User: The target is a bacterial HTH crp-type domain-containing protein.

Target sequence: MSPCQIVYFDANDFRTLIQRSPQLALNMIATMASLLQSLNQKIEDLSLREVTARLCRHLLTRARDEHGEVTDGVRVQLETTKSALAARLGTISETLSRTFKKLQQHGVVAVDRDQVTLLDCDQVQQVAEGDLKL

Starting antibody Fv, numbered sequentially along each chain: VH: EVQLVESGGGLVQPGGSLRLSCAASGFTFSDLFMSWVRQAPGKGLEWVATIRGYDGSTYYLDSVKGRFTISRDSSKNTLYLQMNSLRAEDTAVYYCAPAKSREGLYWGQGTLVTVSS VL: DIQMTQSPSSLSASVGDRVTITCKASQNINSLLAWYQQKPGKAPKTLIYLADRLQTGVPSRFSGSGSGTDFTLTISSLQPEDFATYFCLQQKSYPLTFGQGTKVEIK

The two are predicted to dock like this:
């Protein structure tokens, strides 16, 4: 909201300031560590959301192919291994398993071996379109 | 161990109000569909209301619409049913249960609501 | 509204009998059907969810089958504790609706 000002130091002035106030250096390192942690979390969140959206798009396509419709309670057969599905979605089996678990925890799907039941197709569609973040 | 405990039932005159509570332990309501189901003495089961966990959408049996309000408090892990303008036909044992629950957890023991002059 | 019709309304059976209860929906409900057991003065207990999945802690003599409009609950070998009333519930569309119940009595 408010305008900000940027303070610049040349390298020698900065070294001198740090030498006179080691606490300033420690505070800067703590701030940088916090920013790195925040950025890492954001990157992980974006990657998981993208895989989740791709999985939901895949499930919608399978539902339309198998049943001609996407309605609550339709069952979709996964006709490939989970490893092959993970590769198709640009991920690894561990991430795919976590994605399915998250969808199950939110009541979006139910999974039994290679069968997936779409419990809330509105949520599946919203996740597939990027409109709902889980 | 999962438990659902209903409370707030009692005797009330027609036109009165009651608020039912359903406290959950052993699991969290948060993003699930949660419902109230009632059973009049000697009768079958009747769905009353559902709240959808992820967006808070609510659905009601037509005969209670406008009189009953389903709600929840996630910080207390508690589901509520505010019942206004009560009628004799609302007399029943009220149960809470997850709706569209994928495993159909446990039903509570129920709380009796009697609407009588 | 989707009506759920259970058959039979009641039945008498002996311990060890195979019991079959059916539930018919007036419209397609896919697999969104649950079966409940209720004993007098007690709360309902979930037996089957998603038409054919056994709830945790329910004996394996109970099984469910069907999809679309026709659903079946089967008790393969009736036990003394199974004498109760059984209900189906469709969870496809609002209002959610129960079958009228099937009372299983001792012969």

Reply: Every structure and binding outcome here comes from computation, not from experimental measurement.

User: With HC and LC marking the antibody's heavy and light chains, the first step puts serine in place of HC Asp31, threonine in place of HC Arg52 and glutamine in place of HC Tyr54. What happens?

Reply: This is predicted to be severely damaging, so the starting design stays as the reference, the best so far. There, HC Asp31 in CDR-H1 hydrogen-bonds to target His106. In CDR-H2, HC Arg52 forms salt bridges with target Asp120 and Asp122, while HC Tyr54 hydrogen-bonds to target Asp122 and Gln126. The variant cannot be placed reliably, perhaps because shorter side chains break this network.

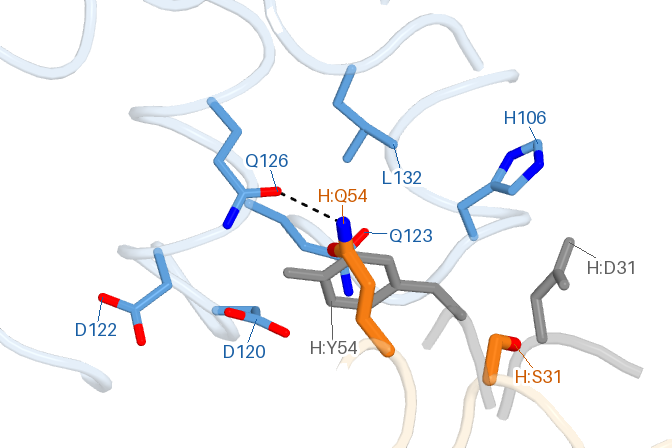
Glutamine in place of HC Tyr54 and serine in place of HC Asp31, with old side chains gray, new ones orange and target residues, including His106, Asp122 and Gln126, blue. Only one of the repeated predictions is pictured each time, with dashes for its possible hydrogen bonds; some don't hold up in repeat predictions, and the text doesn't count them.

User: What about arginine in place of HC Lys100 and valine in place of HC Arg102, in CDR-H3?

Reply: The pair ranks higher and becomes the reference. HC Arg100 keeps lysine's salt bridge to target Asp72, packs against that residue and adds a hydrogen bond to the backbone of target Leu119. Its broad guanidinium group plausibly serves both partners at once. HC position 102 makes no lasting contact before or after, though either change could contribute.

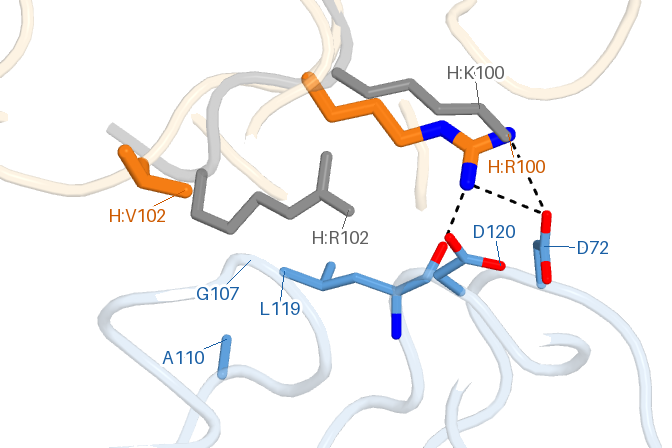
Arginine in place of HC Lys100 and valine in place of HC Arg102, with target Asp72 and Leu119.

User: And valine in place of HC Tyr54, histidine in place of LC Leu32 and asparagine in place of LC Arg53?

Reply: That design ranks far lower. In the reference, HC Tyr54 rests against target Gln123 and Leu132, LC Leu32 covers target Asp72 and Gly73, and LC Arg53 pairs with target Asp112. No dependable arrangement emerges for the variant, possibly reflecting lost packing and charge pairing.

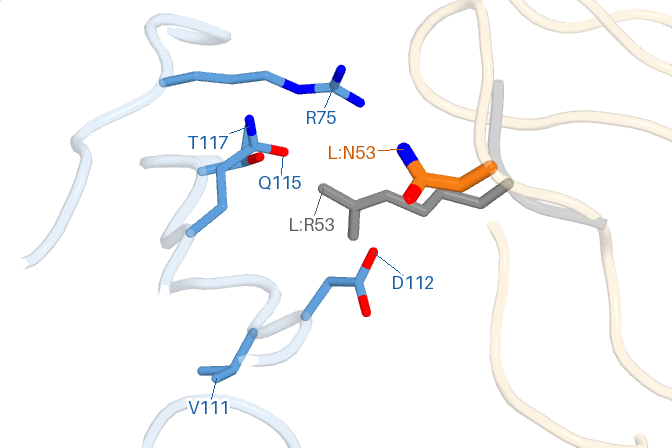
Asparagine in place of LC Arg53, overlaid on the reference pose, with target Arg75, Asp112 and Gln115.

User: How does asparagine in place of HC Arg52 fare alone?

Reply: It is predicted to be severely damaging, and the binding geometry becomes uncertain. Short, neutral asparagine cannot reproduce the salt bridges to target Asp120 and Asp122, suggesting that this acidic patch favors a long, positive side chain.

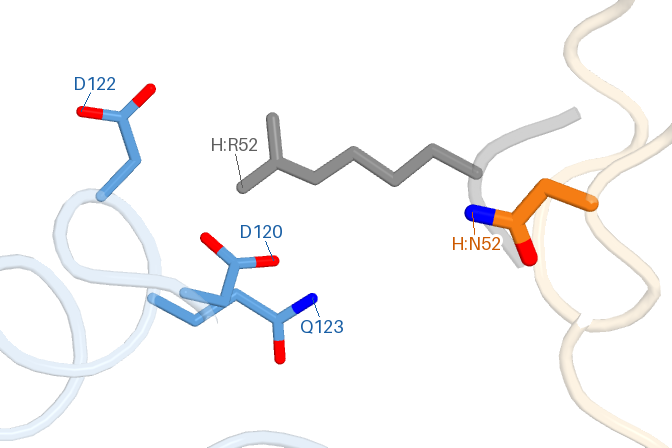
Asparagine in place of HC Arg52, with target Asp120 and Asp122.

User: What follows from leucine in place of HC Arg100, leucine in place of LC Ser31 and tyrosine in place of LC Leu32?

Reply: The result ranks far lower, with no trustworthy placement. Leucine cannot supply HC Arg100's salt bridge to target Asp72. The two CDR-L1 changes also add bulk where the reference lies against target Gly73, but their share of the harm is unknown.

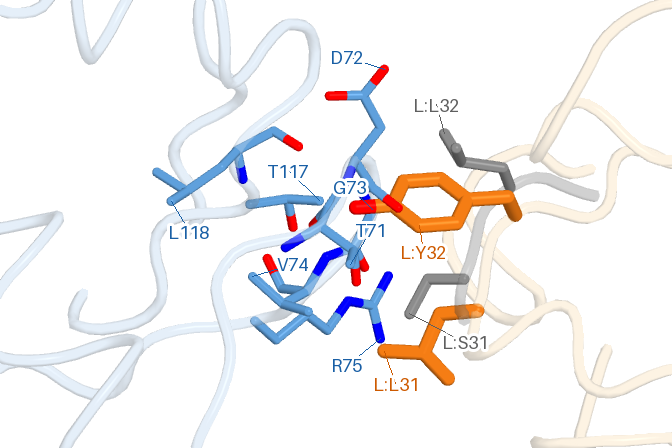
Tyrosine in place of LC Leu32 and leucine in place of LC Ser31, overlaid on the reference pose, with target Asp72, Gly73 and Arg75.

User: And valine in place of HC Leu32, with glutamine in place of HC Arg52?

Reply: This step is predicted to be very damaging. The reference sets HC Leu32 against target His106, whereas the variant's contacts are unresolved. Glutamine removes the charge facing target Asp120 and Asp122, a likely cause given the asparagine result.

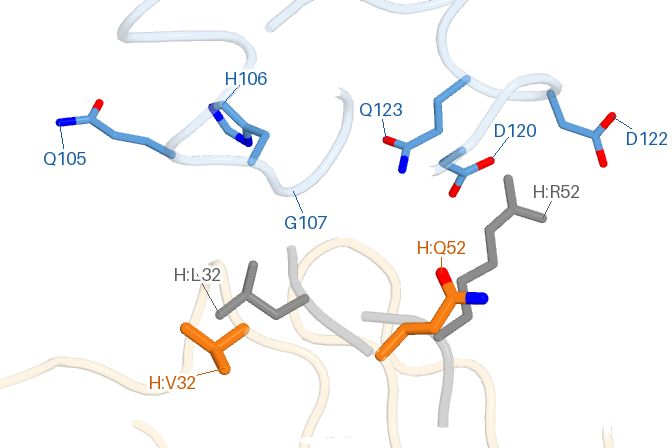
Glutamine in place of HC Arg52 and valine in place of HC Leu32, with target His106, Asp120 and Asp122.

User: What about asparagine in place of HC Asp31, threonine in place of LC Ser31 and asparagine in place of LC Leu32?

Reply: Together they rank far lower. They alter HC Asp31's partnership with target His106 and the stretch where LC Ser31 makes a backbone hydrogen bond to target Gly73. Polar asparagine may replace LC Leu32's packing poorly, but without a reliable complex the cause stays open.

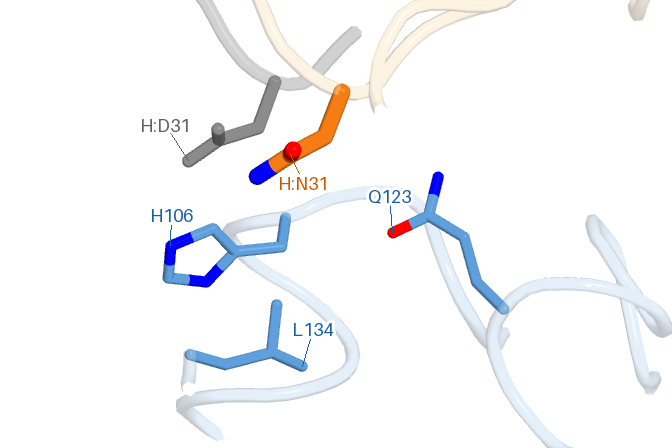
Asparagine in place of HC Asp31, with target His106, Gln123 and Leu134.

User: What does proline in place of LC Asn30 do?

Reply: It ranks lower and is dropped. The CDR-L1 asparagine hydrogen-bonds to target Thr71 and the backbone of target Asp72, whereas proline only packs against target Gly73 and Val74. LC Lys92 picks up a bond to target Thr71, apparently too little compensation.

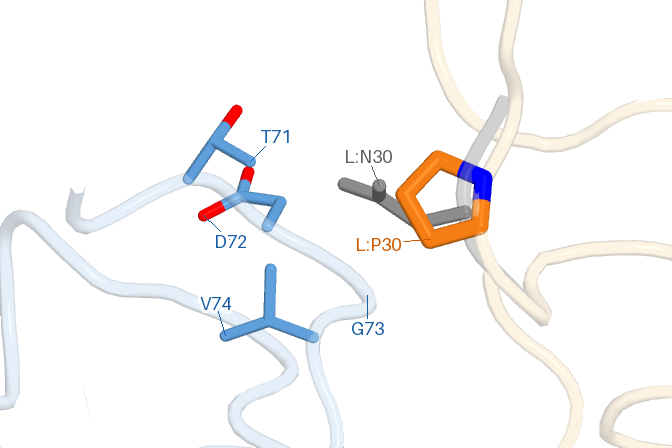
Proline in place of LC Asn30, with target Thr71 through Val74.

User: How about valine in place of HC Phe29, asparagine in place of HC Phe33 and lysine in place of LC Arg53?

Reply: This is predicted to be advantageous, and all three enter the reference. In CDR-L2, LC Lys53 retains the salt bridge to target Asp112 and the hydrogen bond to target Gln115, still near the like charge of target Arg75. HC position 33 stops packing against target Asp120, and HC position 29 has no stable contact either way. HC Asp55 no longer sits close to target Asp122, which may ease repulsion, but the contacts do not clearly explain the gain.

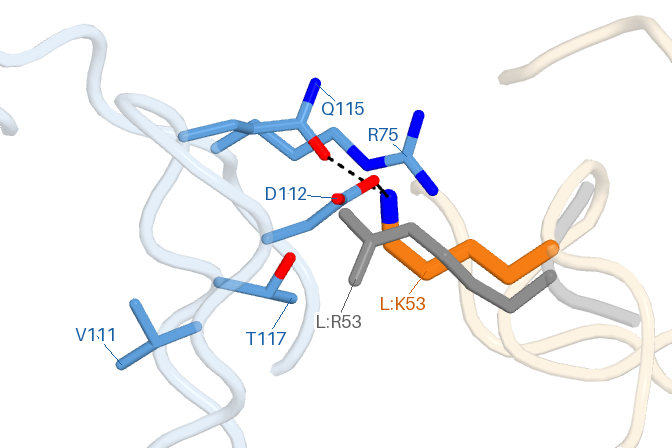
Lysine in place of LC Arg53, with target Arg75, Asp112 and Gln115.

User: And glutamate in place of HC Arg52, methionine in place of LC Leu32 and serine in place of LC Asp52?

Reply: The combination ranks far lower and yields no credible arrangement. Glutamate would bring negative charge to target Asp120 and Asp122, serine gives up the salt bridge to target Arg75, and methionine may fit differently over target Gly73.

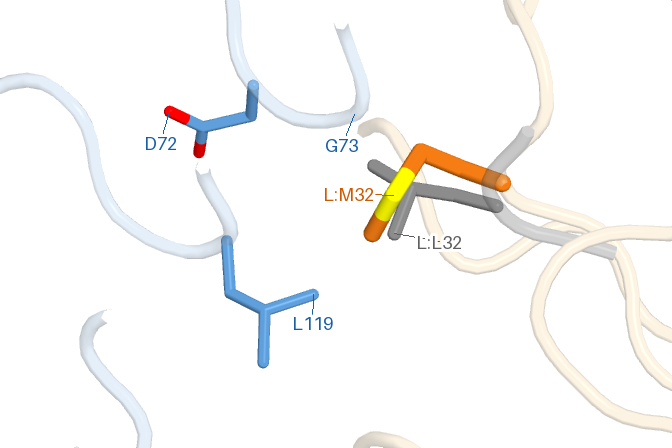
Methionine in place of LC Leu32, overlaid on the reference pose, with target Asp72 and Gly73.

User: What comes of arginine in place of HC Tyr54, leucine in place of LC Ser31 and arginine in place of LC Leu32?

Reply: These are predicted to be highly damaging. Charged side chains replace residues that pack against target Leu132 and Gly73, and may suit those surfaces poorly. The variant's position is too uncertain to tell.

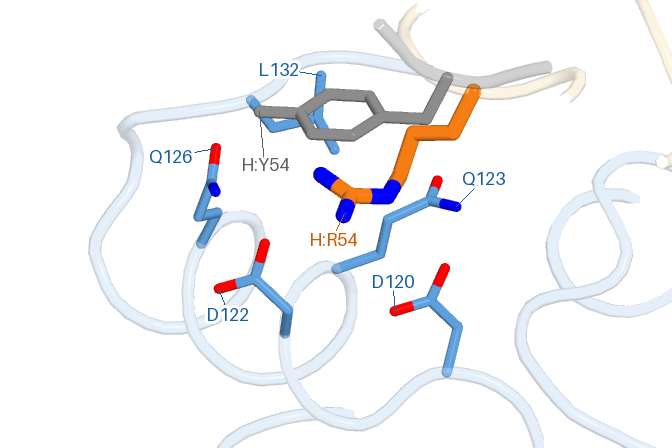
Arginine in place of HC Tyr54, overlaid on the reference pose, with target Gln123, Gln126 and Leu132.

User: What about tyrosine in place of LC Ser31?

Reply: This change ranks higher and joins the reference. The backbone-to-backbone hydrogen bond with target Gly73 persists, although serine's additional bond there goes. Both residues lie against target Arg75, and the aromatic ring may offer it a broader surface.

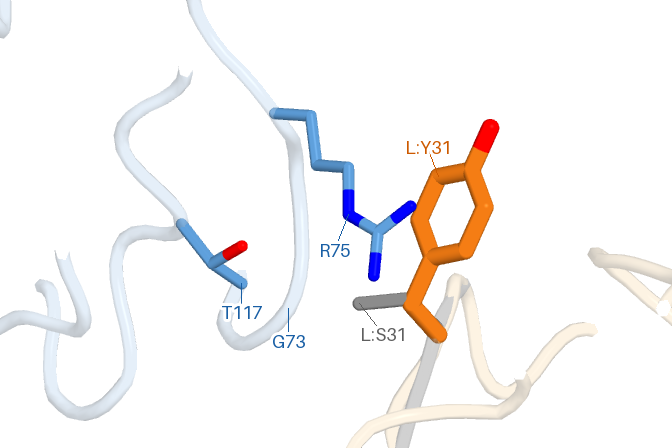
Tyrosine in place of LC Ser31, with target Gly73, Arg75 and Thr117.

User: And serine in place of HC Asp31, phenylalanine in place of HC Tyr54 and arginine in place of HC Ser101?

Reply: The step is predicted to be damaging. HC Ser31 only grazes target His106, losing the hydrogen bond, and LC Tyr31 loses its backbone bond to target Gly73. HC Phe54 preserves the ring's packing and HC Arg101 makes fuller contact with target Leu119, but the losses seem to outweigh this.

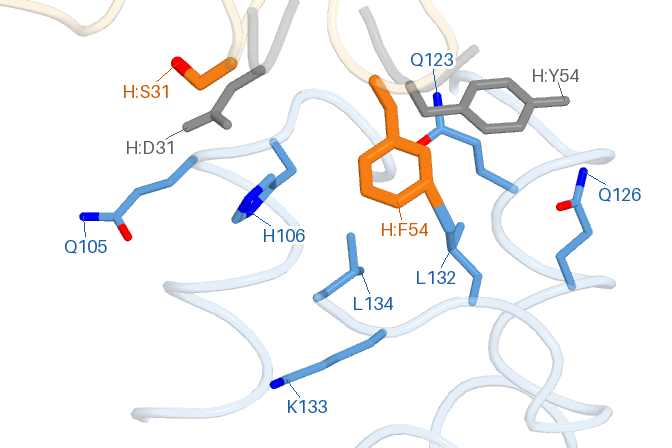
Phenylalanine in place of HC Tyr54 and serine in place of HC Asp31, with target His106, Gln123 and Leu132.

User: How do glutamine in place of HC Tyr54, lysine in place of LC Leu32 and valine in place of LC Leu50 fare?

Reply: They rank far lower, so the reference stands. LC Leu50 normally lies against target Thr117 and Leu119, which shorter valine may struggle to reach. The other changes make two packing residues more polar, and the new contacts cannot be assigned reliably.

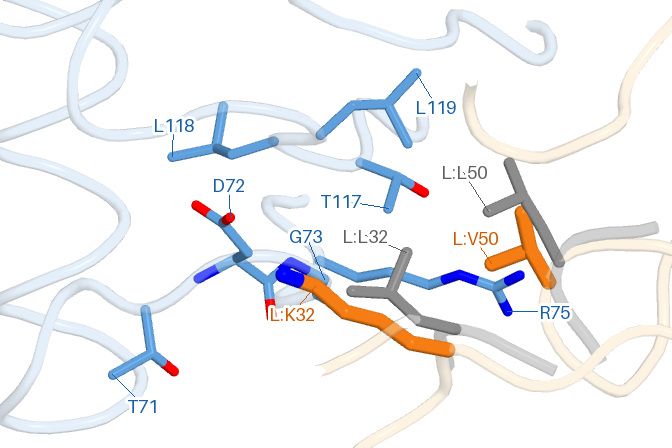
Valine in place of LC Leu50 and lysine in place of LC Leu32, overlaid on the reference pose, with target Asp72, Thr117 and Leu119.

User: Which design ranks highest overall?

Reply: It carries HC Val29, Asn33, Arg100 and Val102 with LC Tyr31 and Lys53. It ranks far above the start, with a confidently predicted interface.

Its sequence is: VH: EVQLVESGGGLVQPGGSLRLSCAASGFTVSDLNMSWVRQAPGKGLEWVATIRGYDGSTYYLDSVKGRFTISRDSSKNTLYLQMNSLRAEDTAVYYCAPARSVEGLYWGQGTLVTVSS VL: DIQMTQSPSSLSASVGDRVTITCKASQNINYLLAWYQQKPGKAPKTLIYLADKLQTGVPSRFSGSGSGTDFTLTISSLQPEDFATYFCLQQKSYPLTFGQGTKVEIK

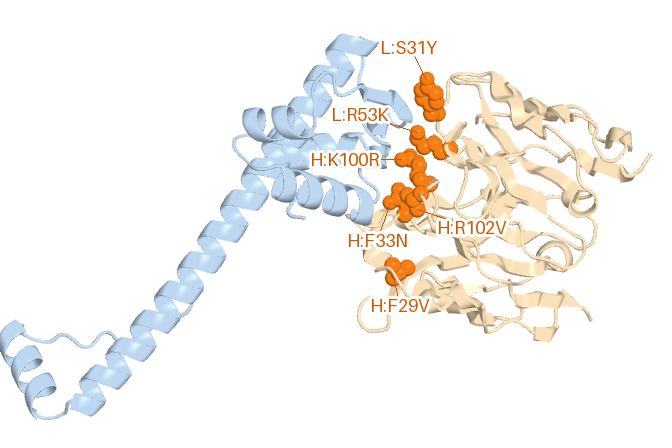
The final complex, with the target pale blue, the binder pale orange and side chains that differ from the start as orange spheres.

User: What does this target want from a binder?

Reply: The predictions favor complementary charges: HC Arg52 at target Asp120, HC Arg100 at target Asp72, LC Lys53 at target Asp112 and LC Asp52 at target Arg75. They also favor hydrogen-bonding side chains at HC Asp31 and LC Asn30, aromatic rings at HC Tyr54 and LC Tyr31, and nonpolar packing from LC Leu32 and LC Leu50.

Single changes support only HC Arg52, LC Asn30 and LC Tyr31, so the rest is inferred from contacts and combined changes. For predicted binding, avoid removing the positive charge at HC position 52 or putting proline at LC position 30, and be wary of replacing several contact residues at once.